# Shaping a minibinder against a DUF2019 protein

The surface this binder covers is largely helical, mixing charged side chains with exposed leucines and aromatic rings. It belongs to a DUF2019 domain-containing protein from Alphaproteobacteria, and the binder is an 81-residue, three-helix miniprotein. Every structure and outcome here is a computed prediction, untested by experiment.

Target sequence: MTRTISDKPTGALVAALVEYEEQRRLAIRREDTPAANRLYDKTVPILKELVLREPEGRDALEALLQHSSAFVRLSAAAKVLGWAPNKAIPVLGRLYTEDLKPAYSLAESGDVRLTAKELLYRHFGIRSFNPNHLIEPLKAYGIDWPYRPHFDR

Starting binder: YRYSSRRMVFELAWELTSPHYPPEDFTPDQREFVEATWKYYALARKKNEAEDVDPEELDALWKEFAKKGRAVPKEDIAANQ

Each mutant is compared with the current lead, initially the starting binder, and only improvements are carried forward. Residues belong to the binder unless assigned to the target.

## 1. Ser4→Ala + Arg45→Leu

Would you expect Ser4→Ala + Arg45→Leu to push affinity up or down? Far down, in the prediction. Leu45 in helix 2 still rests on target Phe129 and adds target Phe151, while loop position 4 loses a faint touch on target Thr33. These small shifts do not explain so large a drop.

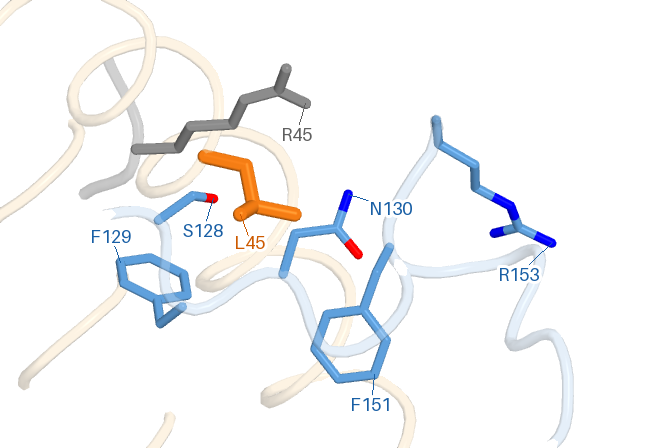
Arg45→Leu, with the old side chain gray, the new one orange, and target residues including Phe129 and Phe151 blue. The close-ups each come from a single predicted structure, whose polar contacts are dashed; only those that persist from model to model count as bonds in the text.

## 2. Glu11→Leu

Does Glu11→Leu cost us anything? No, predicted binding holds, and the current lead stays. Glu11 in helix 1 lies near another negative charge, target Asp111. Leucine removes that repulsion and also reaches target Ala107, yet brings no net benefit.

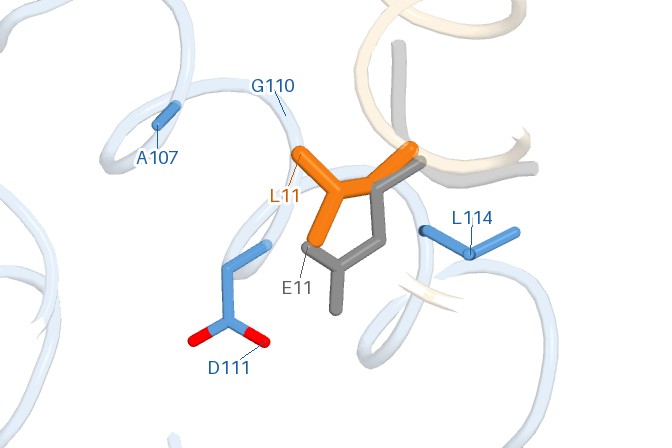
Glu11→Leu beside target Ala107, Gly110, Asp111 and Leu114.

## 3. Leu12→Glu + Glu75→Asp

Which way does binding move with Leu12→Glu + Glu75→Asp? Sharply downward, the model predicts. Leu12 in helix 1 normally lies against target Leu106, and Glu75 in helix 3 against target Arg29. The mutant cannot be placed reliably. A charge facing leucine is a plausible cause, though neither mutation is tested alone.

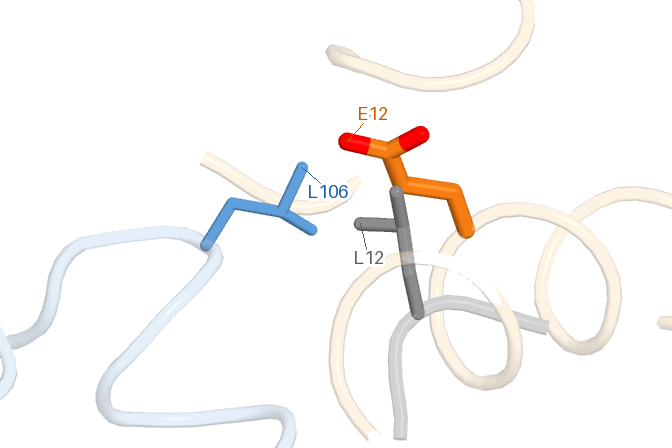
Leu12→Glu beside target Leu106.

## 4. Trp38→Ser

Does Trp38→Ser reduce binding? Yes, predicted binding falls. The large ring on helix 2 covers target His150 and Phe151, whereas serine only grazes the histidine. Contacts gained elsewhere apparently cannot replace this aromatic packing.

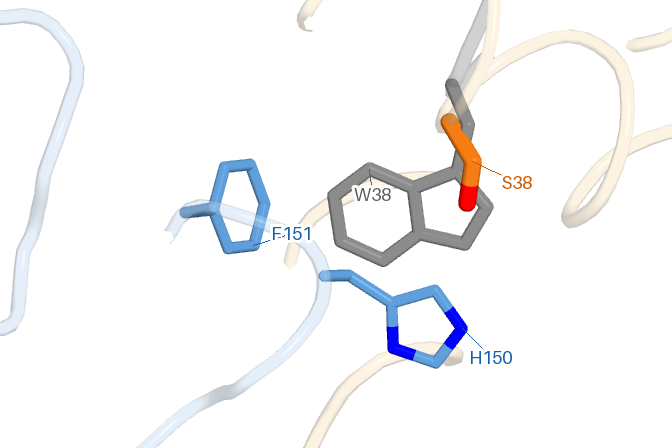
Trp38→Ser beside target His150 and Phe151.

## 5. Glu11→Gly

Does binding survive Glu11→Gly intact? Yes, and it is predicted to improve greatly, making this the current lead. Glycine hardly meets the target, but Arg7 gains a salt bridge to target Asp111, and Tyr3 settles against target Ile28 and Asp111. Since leucine also removes the charge without helping, small size probably matters, perhaps by letting neighbours fit closer.

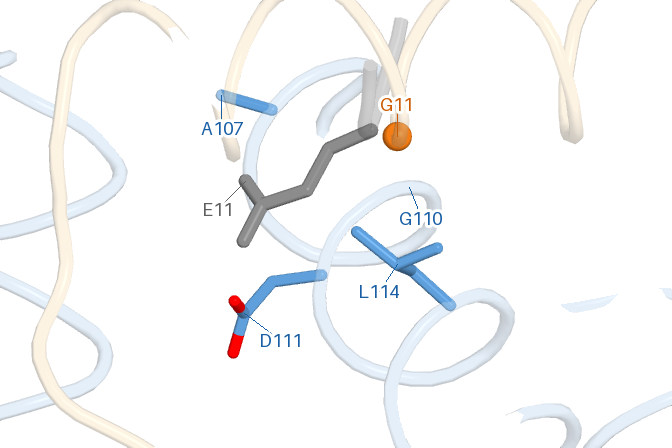
Glu11→Gly beside target Gly110, Asp111 and Leu114.

## 6. Val72→Phe + Lys74→Arg

In your view, does Val72→Phe + Lys74→Arg send affinity up or down? Down, as modelled. In helix 3, Arg74 forms a salt bridge with target Glu31 but gives up packing against target Ala107 and a backbone hydrogen bond to target Leu106. Phe72, like valine, only brushes that leucine, so its bulk seems to buy nothing.

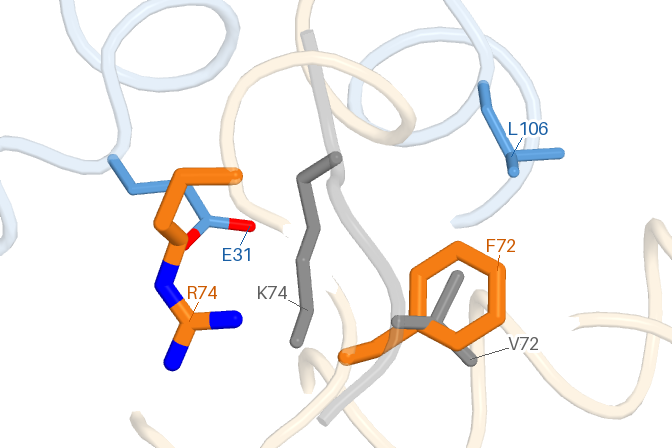
Lys74→Arg and Val72→Phe near target Glu31 and Leu106, with the old binder laid onto the new pose.

## 7. Arg2→Tyr + Glu15→Tyr

Is there a cost to Arg2→Tyr + Glu15→Tyr? Yes, predicted binding weakens. Loop position 2 trades its salt bridge with target Asp41 for a hydrogen bond. Position 15 in helix 1 loses a salt bridge to target Arg113 and a hydrogen bond to target Ser109. Both rings find packing, and either mutation could be responsible.

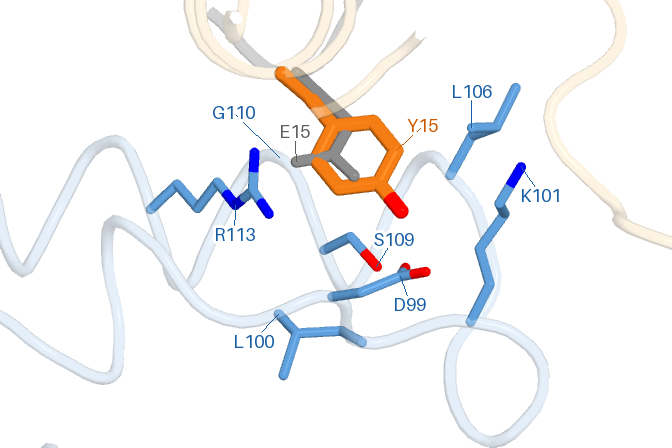
Glu15→Tyr beside target Leu106, Ser109 and Arg113.

## 8. Arg7→Val + Tyr41→Gln

In which direction does Arg7→Val + Tyr41→Gln take binding? Downward, by prediction. Valine in helix 1 cannot reproduce arginine's salt bridges to target Asp111 and Glu118 or its hydrogen bond to target Thr115. Gln41 in helix 2 still touches target Phe151, but loses the bond to its backbone and the contact with target Phe129. Either loss may matter.

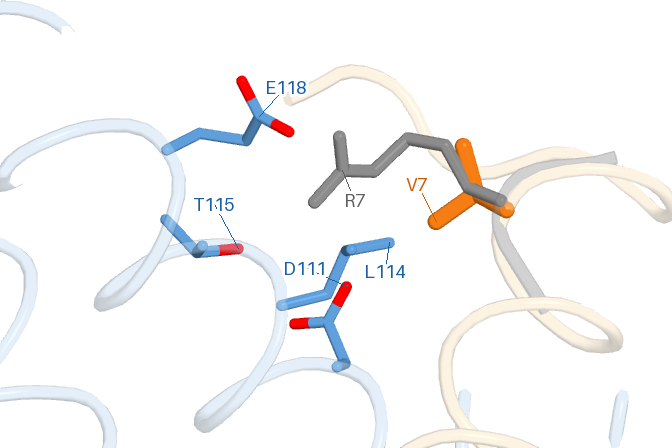
Arg7→Val beside target Asp111, Thr115 and Glu118.

## 9. Arg7→Val + Ala44→Ser

Does Arg7→Val + Ala44→Ser reduce binding? Yes, computed binding drops. The arginine's salt bridges vanish again, and the more polar Ser44 in helix 2 leaves target Phe129. It is tempting to blame the shared Val7, but both mutants also disturb packing on that phenylalanine.

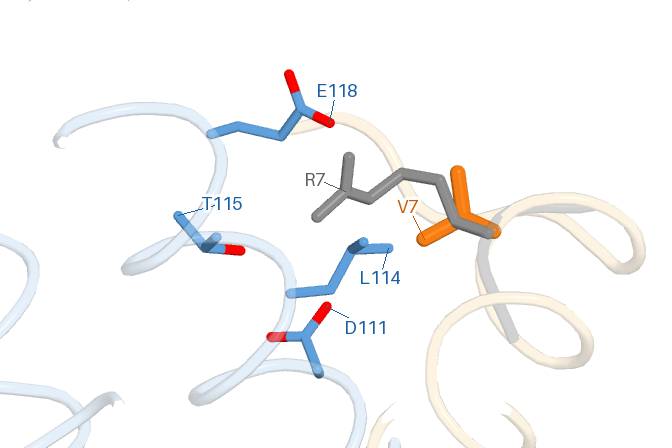
Arg7→Val beside target Asp111, Leu114 and Glu118.

## 10. Tyr1→Ser

Does binding survive Tyr1→Ser intact? Yes, it is predicted to be about the same. Tyrosine leans on target Glu118 and hydrogen-bonds to target Arg122, while serine makes only glancing contacts. These interactions at the chain's tip appear dispensable.

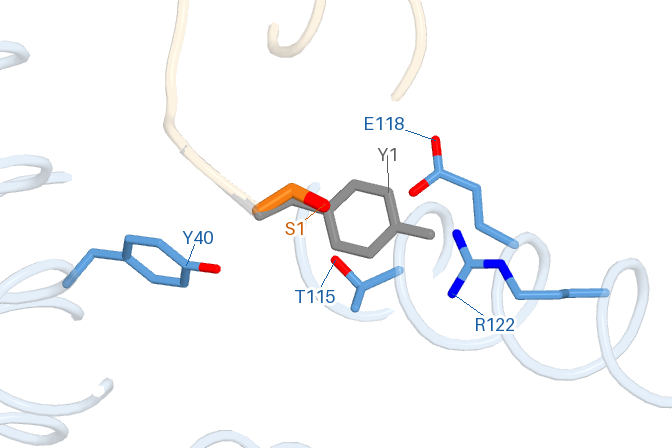
Tyr1→Ser near target Tyr40, Glu118 and Arg122.

## 11. Tyr41→Leu + Lys74→Glu

Would you say Tyr41→Leu + Lys74→Glu pushes affinity up or down? Down, according to the model. Leu41 retains only a trace of tyrosine's hold on target Phe129 and Phe151, and Glu74 has no lasting target contact. Both positions have featured in weaker mutants, though never alone.

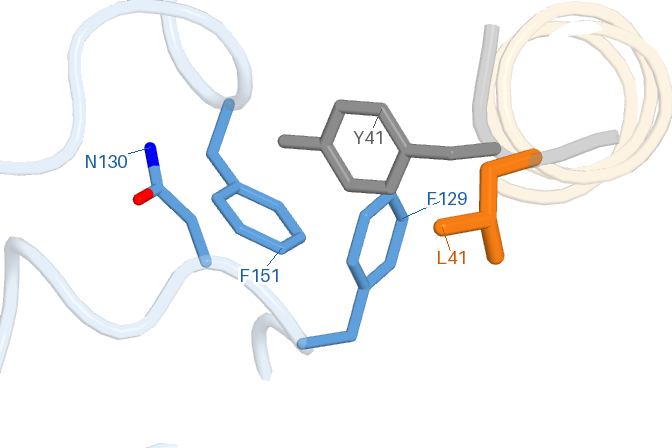
Tyr41→Leu beside target Phe129 and Phe151.

## 12. Tyr3→Ala + Tyr21→Leu

Does Tyr3→Ala + Tyr21→Leu cost us anything? Yes, a great deal of predicted binding. Ala3 keeps the backbone hydrogen bond to target Asn37 but cannot reach target Ile28, Thr33 or Asp111. Leu21 leaves target Leu106 and scarcely meets target Lys101. One or both rings probably anchor their loops.

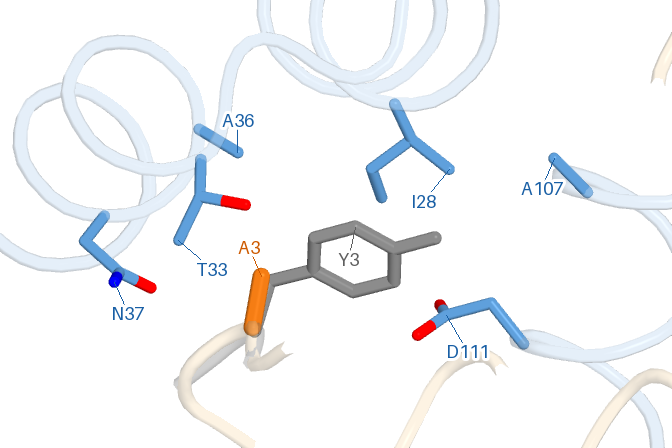
Tyr3→Ala beside target Ile28, Thr33, Asn37 and Asp111.

## 13. Glu15→Thr + Thr37→Phe

Which way does binding go with Glu15→Thr + Thr37→Phe? Upward in the prediction, so both mutations join the current lead. Thr15 replaces the salt bridge to target Arg113 with a hydrogen bond. Phe37 in helix 2 reaches target Phe151, where threonine had no stable contact. Added aromatic packing may help, but the credit belongs to the pair.

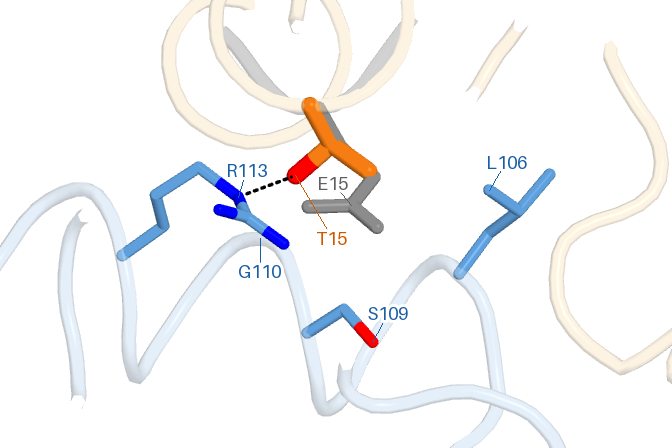
Glu15→Thr beside target Ser109 and Arg113.

## 14. Leu12→Val

Does Leu12→Val reduce binding? No, modelled binding holds, and Leu12 stays. Valine still meets target Leu106, and Leu16 regains contact there, suggesting that a smaller hydrophobic side chain suffices.

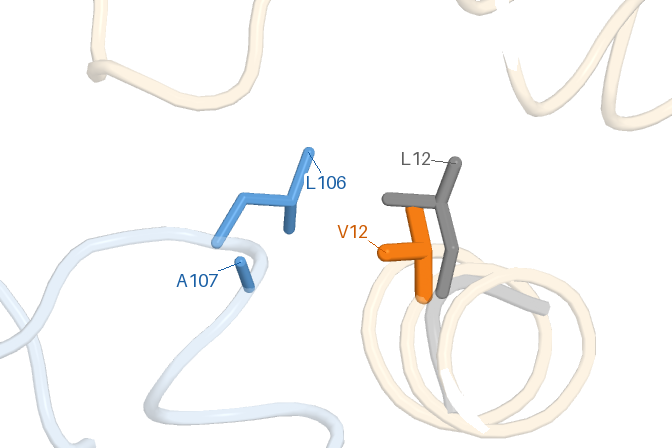
Leu12→Val beside target Leu106 and Ala107.

## 15. Trp14→Leu + Pro73→Ser

Does binding come through Trp14→Leu + Pro73→Ser intact? Yes, and the prediction improves, so both are carried forward. In helix 1, Leu14 keeps target Lys117 and exchanges target Pro131 and Phe151 for target Tyr96, Arg113 and Leu114. In helix 3, Ser73 hydrogen-bonds to target Glu31, and Asp76 replaces Lys74 in bonding to the backbone of target Leu106. Either helix may now sit better.

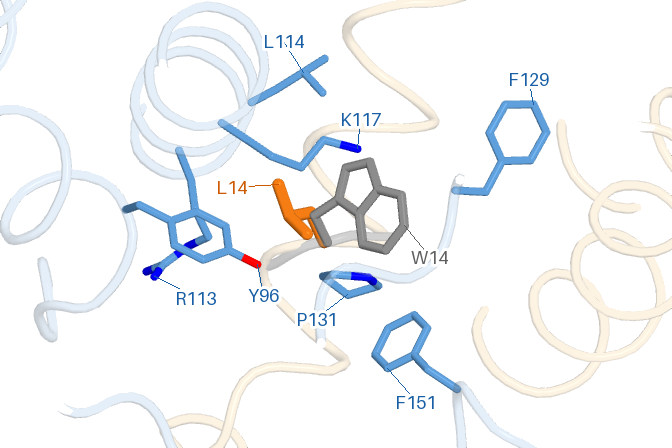
Trp14→Leu among target Tyr96, Arg113, Leu114 and Lys117.

## 16. Arg7→Val + Phe37→Tyr

Do you think Arg7→Val + Phe37→Tyr moves affinity up or down? Neither, it seems from the prediction, so the current lead stands. Val7 again forfeits the salt bridges, while Tyr37 stays on target Phe151. Either Arg7 matters less than its contacts suggest, or something in this mutant compensates.

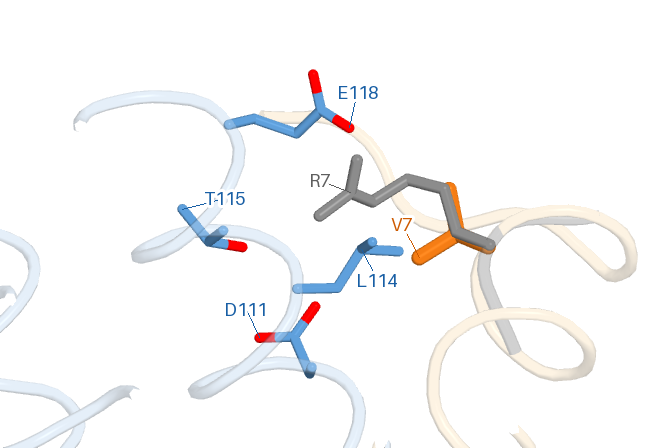
Arg7→Val near target Asp111, Thr115 and Glu118.

## 17. Tyr1→Met

Do we pay anything for Tyr1→Met? No, expected binding is about level. Methionine only skims target Glu118, where tyrosine rests. As with serine, the first side chain seems to matter little.

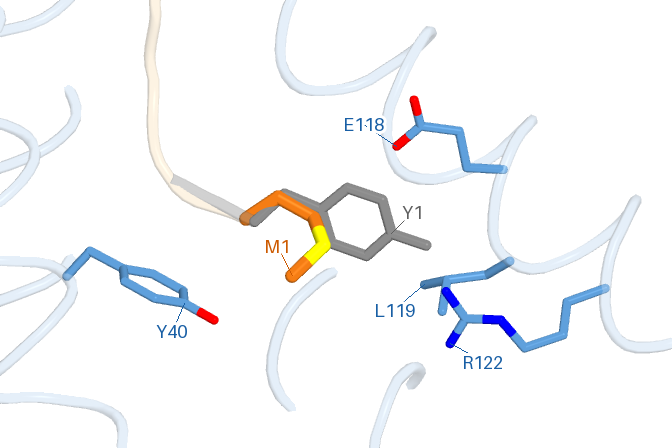
Tyr1→Met near target Tyr40 and Glu118.

## 18. Leu14→Val + Asn80→His

In which direction, if any, does Leu14→Val + Asn80→His shift binding? No real shift is predicted, and neither mutation is kept. Val14 retains only target Arg113, while His80 in helix 3 preserves contact with target Arg29 and Ser105. New contacts from Thr15 and Thr17 may offset the reduced packing.

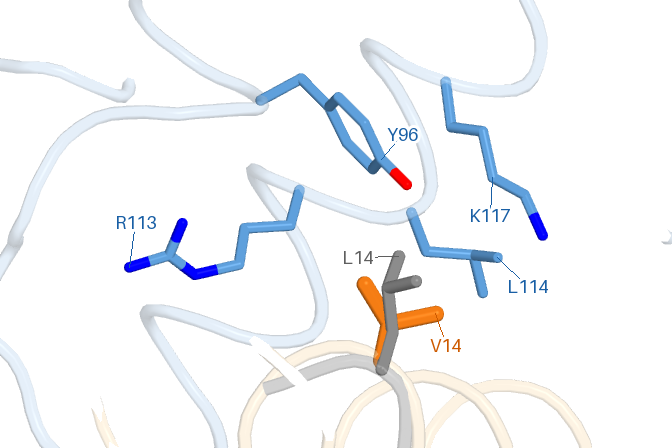
Leu14→Val beside target Tyr96, Arg113 and Leu114.

## 19. Gly11→Lys + Asn80→Glu

Does Gly11→Lys + Asn80→Glu reduce binding? Yes, the model says it does. Yet Lys11 forms a salt bridge with target Glu31, and Glu80 another with target Arg29. Asp76 loses its bond to the backbone of target Leu106. Renewed bulk at position 11 would fit the earlier results, although Glu80 may contribute.

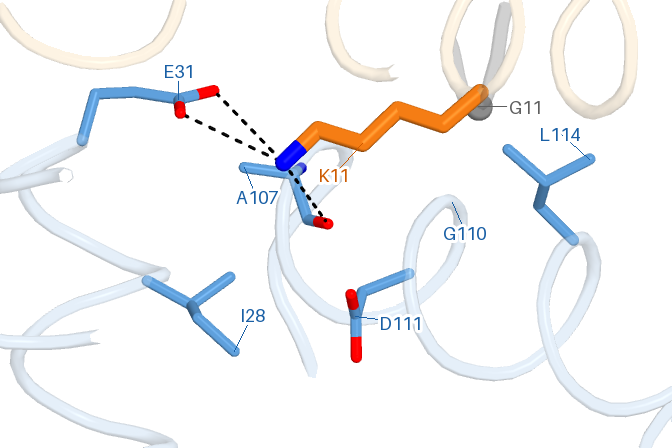
Gly11→Lys beside target Glu31, Ala107 and Asp111.

## What this target wants from a binder

The best design is mutant 15, predicted to bind far better than the start. It carries Glu11→Gly + Trp14→Leu + Glu15→Thr + Thr37→Phe + Pro73→Ser.

Final binder: YRYSSRRMVFGLALTLTSPHYPPEDFTPDQREFVEAFWKYYALARKKNEAEDVDPEELDALWKEFAKKGRAVSKEDIAANQ

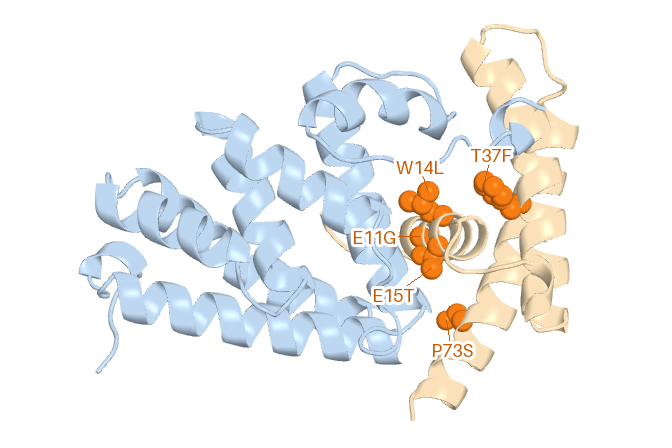
The final complex, with the target pale blue, the binder pale orange and side chains that differ from the start as orange spheres.

Along helix 1, the predictions most clearly favor glycine at position 11, opposite target Gly110 and Leu114. They also favor leucine or valine at 12, against target Leu106. An aliphatic residue at 14 and threonine at 15 fit well, as does serine at 73 in helix 3, though each is judged only in paired mutations.

Around target Phe129, His150 and Phe151, the predictions favor aromatic rings from helix 2. Trp38 has direct support, while paired mutations point to Tyr41, phenylalanine or tyrosine at 37, and a small nonpolar Ala44 alongside. In the loops, Tyr3 and Tyr21 are best kept. Position 1 is tolerant, and the value of Arg7 remains uncertain.

The predictions argue against bulk at 11, charge at 12 and stripping the rings from 3, 21, 38 or 41. They also caution against trusting a new salt bridge by itself, since several mutants gain one and still fare worse.